Client: The target is a bacterial DUF1330 domain-containing protein: MADRTYIEVSSEQGARFFETPGDGPVVMLNLLRFRQRAQYAHAPQLEPKGGVTGAEAYALYVAGIEPLLEASGGRLLFQGTASHFLIGPADEHWDAVLLVEQASKESFLAFASDPEAQRITAHRTAAVEDSRLLPVTPT

The starting minibinder is: SSKQDKEMEKLIKKAKKNEGDPKKLAKVYKKSIKKLQKLLDSTPDTEENKGVKKRIRELIGRFLKDLWLLLPEAFGFKLVVI

Predicted starting complex, target first:
């Protein structure tokens, strides 16, 4: 139980998120922990020659996905590197933070279901050891 | 029942009609969500319309949920997002 990692949206949490009424933009707070070495077993054809770190694979994901995000009406608001909390569990660390704006829940689902976005997501799967994704409503 | 309620009932029936074909049903949900958003936007934001606007938003949410749950079956994919 204590060692569980989270990479993908579960059926149940996605159902809750999409069913909840809400209009307008949604901001996604990403917390990311990268693998030391990216793992491309699921998409060997996408692995860069000689292999890459998790951080490098995540950079490939962002570079590939950002044009599709923008075409859907979303945008990357912020991207940064991180380490340990100043307030929080002393042993917990995260490697990166992204804030991503989605124009709406509808736009988000359409973007995420785009076959090209699905293909490029293989780099994220290769890169990420653990993650948190928190939907935030702008005030 | 209102004009908006009749449109909502029509879209619900259309989705039920296509339950046997996941890819077709996904297209129906996508189109229906767009129609519902346009219906919501064209419905004036008055006290009289609060109830029907709430029902439109709830149906959009229900169709988004149903579409989300359908996508692995229809297309064999996972949602991982930026």
């Amino acid at each position: 139980m204590a060692d569980r990692t989270y990479i993908e949206v579960s059926s149940e949490q996605g159902a809750r998120f999409f069913e909840t009424p809400g209009d307008g933009p949604v901001v996604m707070l990403n917390l990311l922990r990268f693998r030391q070495r990216a793992q491309y077993a699921h998409a060997p054809q996408l692995e860069p020659k000689g292999g890459v770190t998790g951080a490098e694979a995540y950079a490939l994901y962002v570079a590939g996905i950002e044009p599709l995000l923008e075409a859907s009406g979303g945008r990357l608001l912020f991207q940064g590197t991180a380490s340990h909390f100043l307030i929080g569990p002393a042993d917990e660390h995260w490697d990166a933070v992204l804030l991503v704006e989605q124009a709406s829940k509808e736009s988000f689902l359409a973007f995420a279901s785009d076959p090209e976005a699905q293909r490029i997501t293989a780099h994220r799967t290769a890169a990420v050891e653990d993650s948190r994704l928190l939907p935030v409503t702008p005030t | 029942s209102s004009k908006q309620d009749k449109e909502m009932e029509k879209l619900i029936k259309k989705a039920k009609k296509n339950e046997g074909d996941p890819k077709k049903l996904a297209k129906v949900y996508k189109k229906s969500i767009k129609k519902l958003q346009k219906l919501l936007d064209s419905t004036p934001d008055t006290e009289e319309n609060k109830g029907v606007k709430k029902r439109i938003r709830e149906l959009i949410g229900r169709f988004l949920k149903d579409l989300w749950l359908l996508l692995p079956e229809a297309f064999g994919f996972k949602l991982v997002v930026i």

Consultant: Every structure and binding outcome here comes from prediction, not measurement.

Client: Up, down, or flat: binding after Leu67→Asn and Leu79→Val in the binder?

Consultant: Down, and the predicted drop is large. Leu67 rests against the target's Leu109, whereas polar Asn finds no lasting partner. In the binder's tail, Leu79 reaches the target's Val9, Phe18, Phe108 and Ala112, but the shorter Val only grazes Val9 and Ala112. Both edits give up hydrophobic contact, so either could be responsible. The starting design remains the parent.

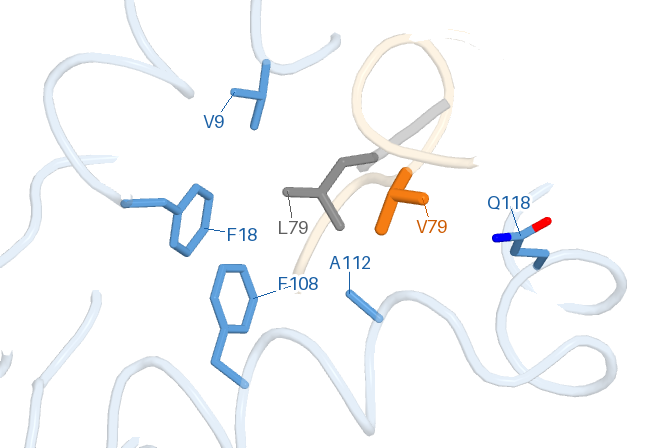
Leu79→Val near the target's Val9, Phe18, Phe108 and Ala112, with the old side chain gray, the new one orange and target residues blue. Each close-up shows one of several predicted models, with close polar atoms joined by dashes; the text goes by what most predictions agree on, which may be fewer bonds.

Client: True or false: compared with the parent, Leu64→Trp with Lys78→Leu changes binding very little.

Consultant: False; predicted binding deteriorates. Leu64, in the binder's third helix, touches the target's Phe18 and Glu106, and Trp adds Lys105 and Leu109. Lys78 forms a salt bridge with the target's Glu8 and a backbone hydrogen bond to Gln118, both of which disappear with Leu. The lost charge pair or the added bulk could be the cost, and neither edit is kept.

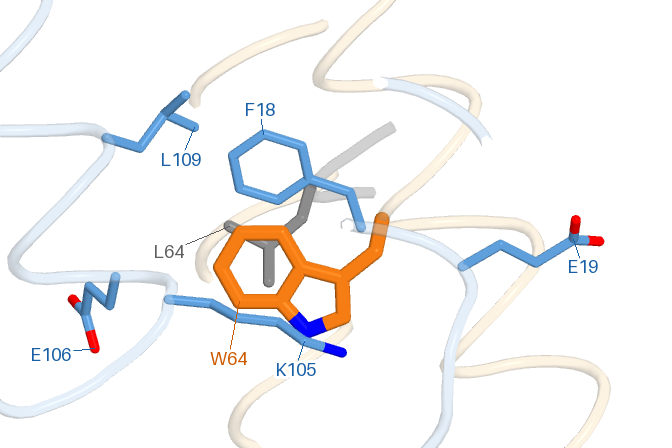
Leu64→Trp beside the target's Phe18, Lys105, Glu106 and Leu109.

Client: Is the Trp68→Tyr variant worse at binding than the parent?

Consultant: No, it's predicted to be better. Trp68, also in the third helix, covers the target's Val9, Ser11, Gly14, Ala15 and Phe18 and hydrogen-bonds to the backbone of Ser11. Tyr lets go of Val9, touches Leu109 and bonds to the backbone of Ser10 instead. A smaller aromatic ring may sit more comfortably against this part of the target. This design becomes the parent.

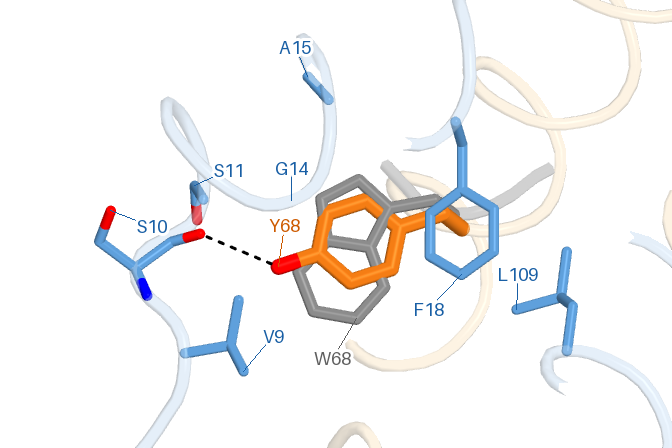
Trp68→Tyr among the target's Ser10, Ser11, Gly14, Ala15, Phe18 and Leu109.

Client: If we make Arg57→Trp and Arg62→Tyr, do we lose affinity?

Consultant: Yes, predicted affinity falls sharply. The binder's Arg57 pairs with the target's Asp23; Trp trades that for contact with Pro21 and Gly22, including a hydrogen bond to the Gly22 backbone. Arg62 only brushes the target's Glu19, while Tyr lies against it. Removing positive charges beside acidic residues plausibly outweighs the new contacts, though the edits can't be separated. Both arginines stay.

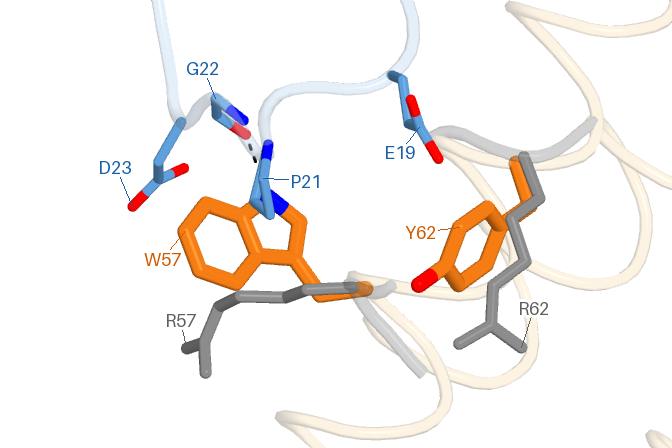
Arg57→Trp and Arg62→Tyr by the target's Glu19, Pro21, Gly22 and Asp23.

Client: Is binding diminished in the variant with Phe77→Tyr and Val81→Tyr?

Consultant: Yes, greatly diminished in the prediction. At binder position 77, either ring meets the target's Ser113, Pro115 and Gln118. Val81 sits against the target's Arg124 and Leu133, but Tyr leaves Leu133 for Glu8 and Val9. The binder's Lys78 also loses a hydrogen bond to the target's Thr125. A large ring at 81 may unsettle the tail, although the other edit could contribute. The parent stands.

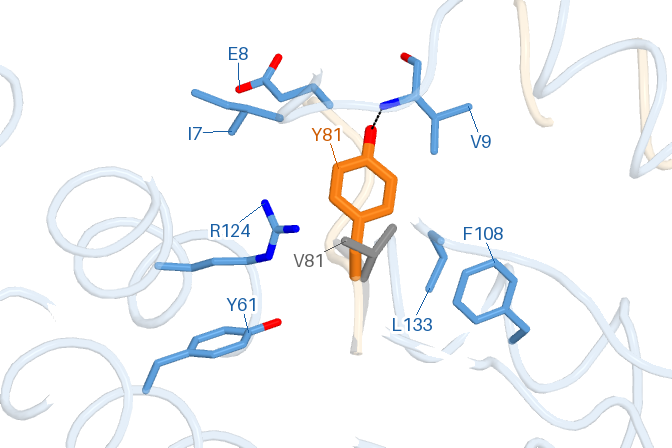
Val81→Tyr with the target's Glu8, Val9, Tyr61, Arg124 and Leu133.

Client: Up, down, or flat: binding after Tyr68→Phe and Ile82→Leu?

Consultant: Flat, as predicted. Phe keeps the ring contacts of Tyr68 but cannot hydrogen-bond to the target's Ser10. Ile82, the binder's last residue, nestles among the target's Tyr61, Leu69, Leu98, Val100 and Phe111. Leu exchanges Leu98 and Phe111 for Ile65, and its backbone bonds to Tyr58 and Arg124. Unless the edits offset each other, the ring at 68 seems to matter more than its hydroxyl. Neither is carried forward.

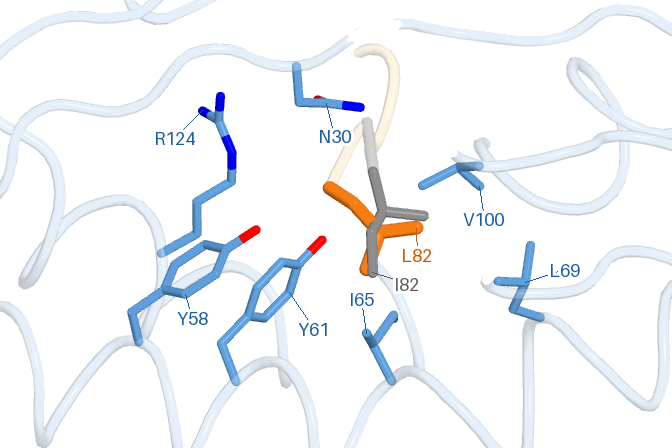
Ile82→Leu amid the target's Tyr58, Tyr61, Ile65, Leu69, Val100 and Arg124.

Client: True or false: Leu67→Met changes binding very little.

Consultant: False; modelled binding deteriorates. Both side chains touch the target's Leu109, so the local contacts don't explain it. Elsewhere, the binder's Arg57 loses its salt bridge to the target's Asp23, and binder Phe77 leaves target Pro115. Branched Leu may seat the helix better than flexible Met, and it stays.

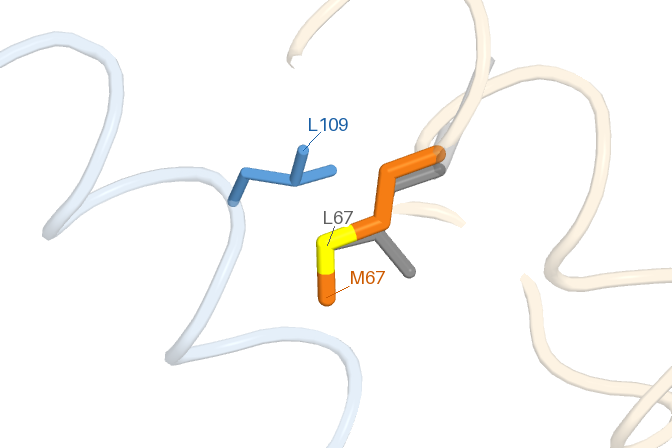
Leu67→Met next to the target's Leu109.

Client: Is the Leu40→His variant worse at binding than the parent?

Consultant: Yes, predicted to be far worse. Position 40, in the binder's second helix, only skims the target's Asp23 with either residue. The salt bridge between binder Arg57 and Asp23 disappears, as does the contact of binder Phe77 with target Pro115. So marginal a position suggests an indirect effect, perhaps on how the binder's helices fit together. Leu40 is retained.

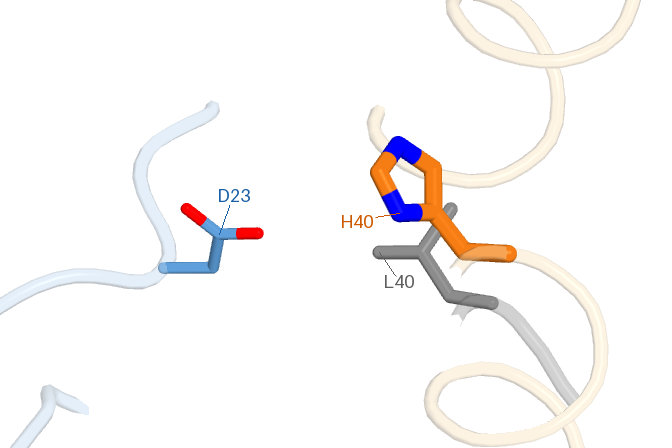
Leu40→His near the target's Asp23.

Client: If we make Pro72→Lys and Phe77→Met, do we lose affinity?

Consultant: No, we're predicted to gain it. Pro72, in the binder's third helix, has no consistent contact, whereas Lys reaches the target's Ser11. Met77 keeps the target's Ser113 and swaps Pro115 and Gln118 for Leu109, while the binder's Val80 picks up the target's Phe111. Removing proline may ease the helix, and Met may suit the hydrophobic Leu109, but neither edit can take the credit alone. Both go into the new parent.

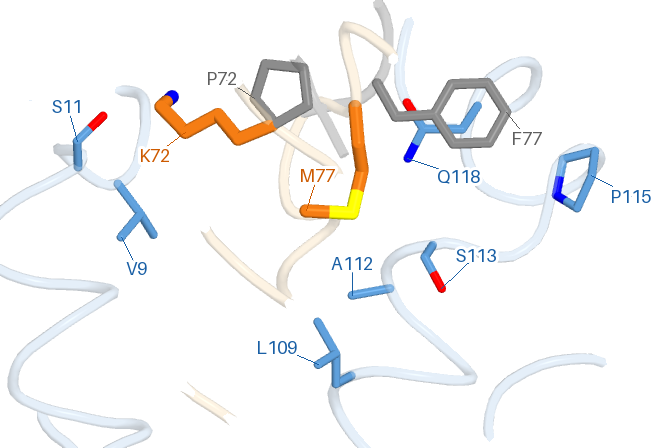
Phe77→Met and Pro72→Lys with the target's Ser11, Leu109, Ser113, Pro115 and Gln118.

Client: Is binding diminished with the binder edits Leu69→Tyr and Met77→Gly?

Consultant: Yes, the prediction has it diminished. Leu and Tyr at binder position 69 both touch the target's Ala15. Gly77 has no side chain to replace Met against the target's Leu109 and Ser113, and the binder's Val80 loses its backbone hydrogen bond with the target's Ala112. A looser tail is a reasonable guess, though Tyr may share the blame. Both edits are dropped.

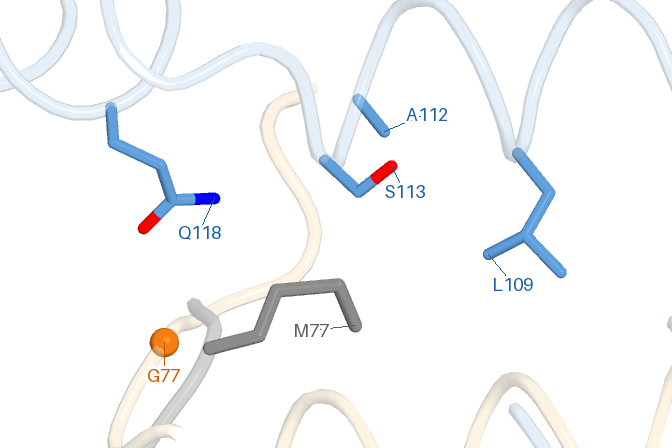
Met77→Gly beside the target's Leu109, Ala112 and Ser113.

Client: Up, down, or flat: binding after Lys34→Leu?

Consultant: Flat in the prediction. Lys34, in the binder's second helix, forms a salt bridge with the target's Glu106, which Leu hardly reaches. That pair seems dispensable, perhaps because water competes for exposed charges. The backbone bond between binder Val80 and target Ala112 also goes without evident cost. The parent keeps Lys34.

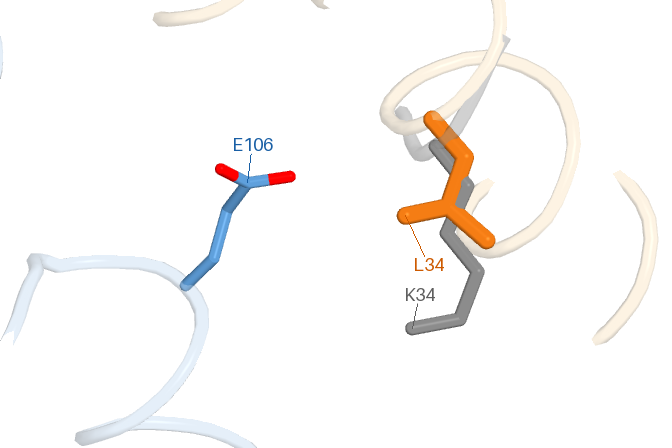
Lys34→Leu by the target's Glu106.

Client: True or false: Ile33→Glu with Tyr68→Trp changes binding very little.

Consultant: False; computed binding deteriorates. The binder's Ile33 leans on the target's Glu106, and Glu keeps that contact but puts like charges together. The neighboring salt bridge from Lys34 is lost. Trp68 again adds the target's Val9 and moves its hydrogen bond from Ser10 to Ser11. Repulsion and the larger ring are both plausible costs, and the parent is unchanged.

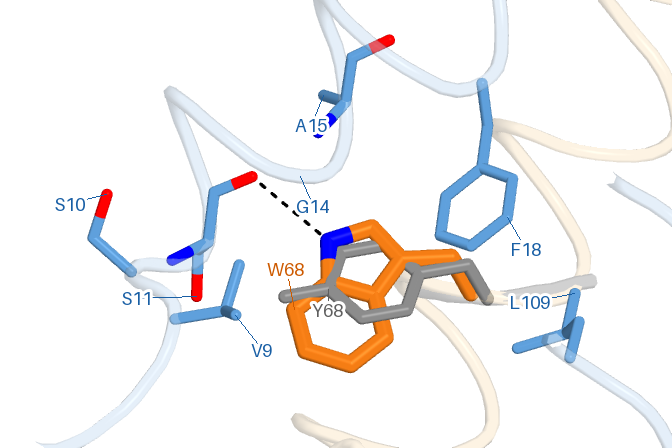
Tyr68→Trp against the target's Val9, Ser10, Ser11, Phe18 and Leu109.

Client: Is the Lys78→Arg variant worse at binding than the parent?

Consultant: No, they're predicted to be comparable. Arg preserves the salt bridge to the target's Glu8, the backbone hydrogen bond to Gln118 and the hydrogen bond to Thr125. Either long, positive side chain appears to serve here, so Lys78 stays.

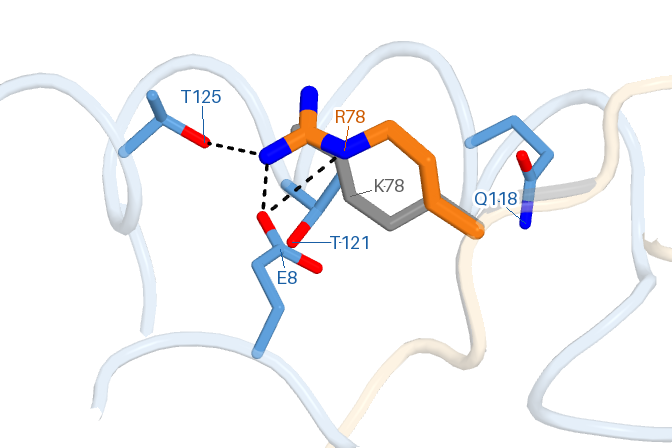
Lys78→Arg with the target's Glu8, Gln118 and Thr125.

Client: If we make Val80→Met, do we lose affinity?

Consultant: Yes, predicted affinity falls. The binder's Val80 fits among the target's Phe111, Ala112, Ala117, Gln118 and Thr121, with a backbone bond to Ala112. Met retains only Thr121 of these, turning toward Ile7 and Glu8 and bonding through its backbone to Arg124. The binder's Lys78 and Val81 also lose their hydrogen bonds to the target's Thr125 and Tyr61. Met is probably too long for the site and shifts the tail, so Val80 remains.

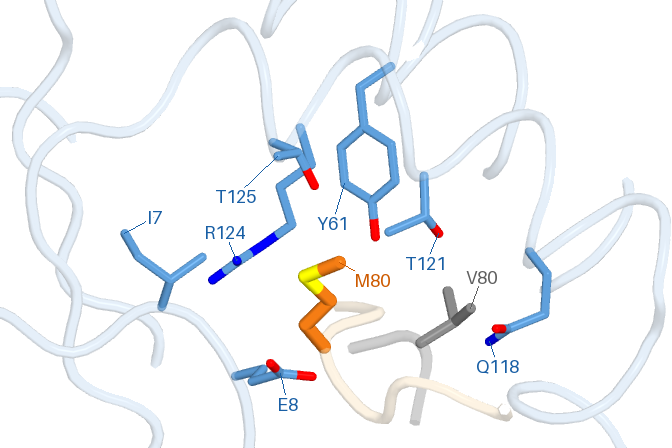
Val80→Met near the target's Ile7, Glu8, Thr121 and Arg124.

Client: Is binding diminished with Tyr68→Trp by itself?

Consultant: Yes, predicted binding is diminished. Trp keeps the ring contacts of Tyr, adds the target's Val9 and bonds to the backbone of Ser11 rather than Ser10. However, the binder's Met77 loses the target's Leu109, suggesting that the larger ring disturbs its neighbors. This edit thus costs something even without Ile33→Glu, and the parent keeps Tyr68.

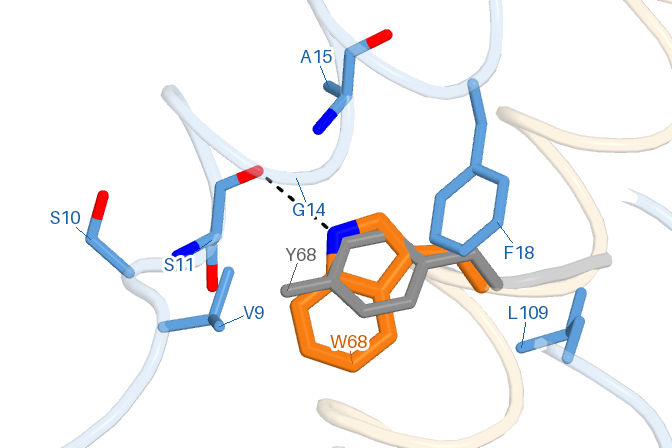
Tyr68→Trp among the target's Val9, Ser11, Gly14, Ala15, Phe18 and Leu109.

Client: Up, down, or flat: binding after Arg62→Lys?

Consultant: Flat, by the prediction. Both residues make only glancing contact with the target's Glu19 from the binder's third helix. The charge is conserved and there is little contact to disturb, which probably explains the tolerance. Arg62 stays.

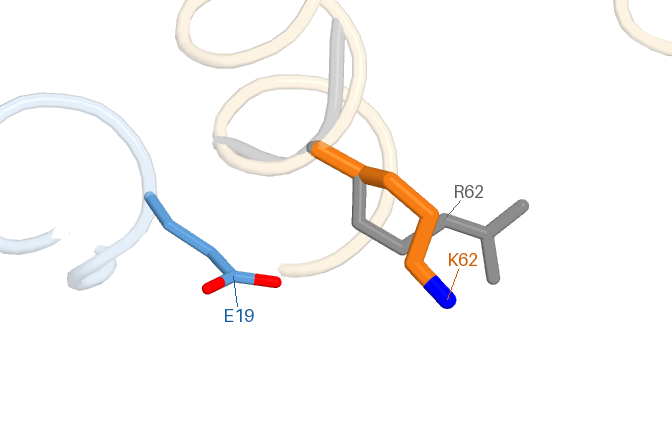
Arg62→Lys near the target's Glu19.

Client: True or false: Leu64→Thr with Lys65→His changes binding very little.

Consultant: False; predicted binding deteriorates severely. Thr64 still meets the target's Phe18 and Glu106, and adds Leu109, but is smaller and more polar than Leu. The binder's Lys65 lies along the target's Ala15 and forms a salt bridge with Glu19; His, usually uncharged, touches Phe18 and Glu19 without that bridge. Binder Tyr68 also loses its bond to target Ser10. Either edit could be costly, and neither is adopted.

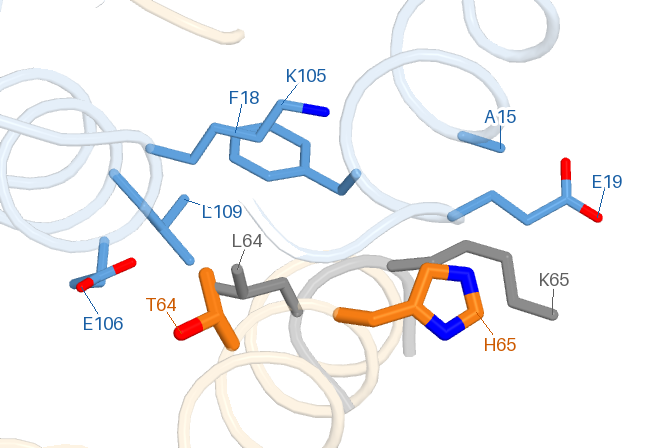
Leu64→Thr and Lys65→His facing the target's Ala15, Phe18, Glu19, Glu106 and Leu109.

Client: Is the Leu64→Tyr variant worse at binding than the parent?

Consultant: Yes, worse as modelled. Tyr touches the target's Phe18 and Glu106 just as Leu does, but the binder's Ile33 loses the target's Glu106, and binder Arg57 loses its salt bridge with target Asp23. The ring may nudge the helices out of position. Leu64 stays.

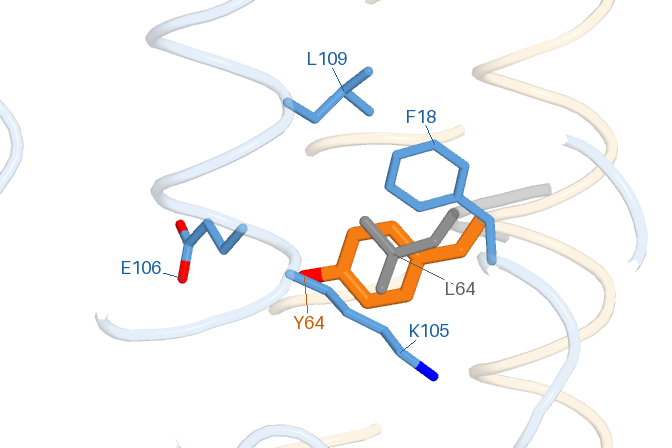
Leu64→Tyr between the target's Phe18 and Glu106.

Client: If we make Leu64→Val, do we lose affinity?

Consultant: Yes, predicted affinity falls. Val also meets the target's Phe18 and Glu106, yet the binder's Lys34 and Arg57 lose their salt bridges to the target's Glu106 and Asp23. Val is shorter and less suited to helices. Since larger and smaller replacements both fare worse, the site seems to favor the particular shape of Leu, which is kept.

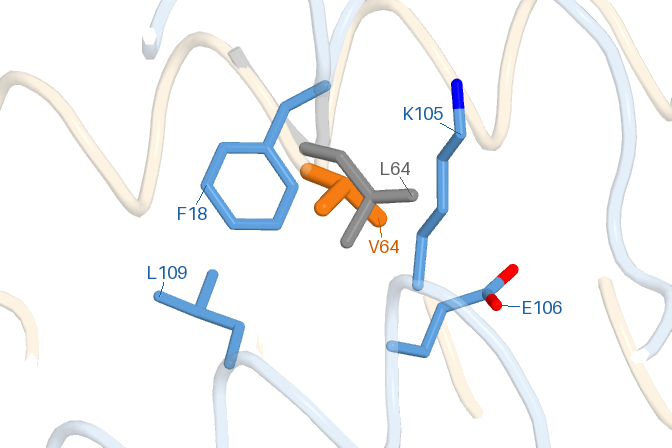
Leu64→Val alongside the target's Phe18 and Glu106.

Client: Which design is best overall?

Consultant: The one carrying Trp68→Tyr, Pro72→Lys and Phe77→Met. It is predicted to bind far better than the start, with a confidently modelled interface.

Its sequence is: SSKQDKEMEKLIKKAKKNEGDPKKLAKVYKKSIKKLQKLLDSTPDTEENKGVKKRIRELIGRFLKDLYLLLKEAFGMKLVVI

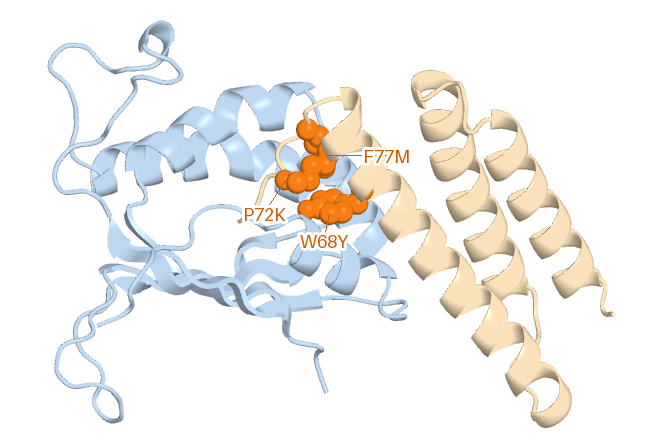
The whole final complex, with the target pale blue, the binder pale orange and side chains that differ from the start as orange spheres.

Client: What does this target want from a binder?

Consultant: The predictions favor a helix and an extended tail with closely fitted hydrophobic side chains. On the binder's helix, that means Leu64 against the target's Phe18, Leu67 against Leu109, and a single aromatic ring at 68, with Tyr preferred to Trp. In the tail, they favor Met77, introduced together with Lys72, then Leu79, compact Val80 and Val81, and Ile or perhaps Leu at 82, in the hydrophobic site around the target's Tyr61 and Val100.

They also favor positive residues at binder positions 57, 65 and 78, facing the target's Asp23, Glu19 and Glu8, although those charges are only removed alongside other edits. Binder Lys34 is more negotiable.

The things to avoid, on these predictions, are resizing Leu64, replacing Leu67 or the binder's Leu40, and lengthening Val80. Paired edits also caution against shrinking 77 or 79, enlarging 81, or placing an acid at 33 beside the target's Glu106.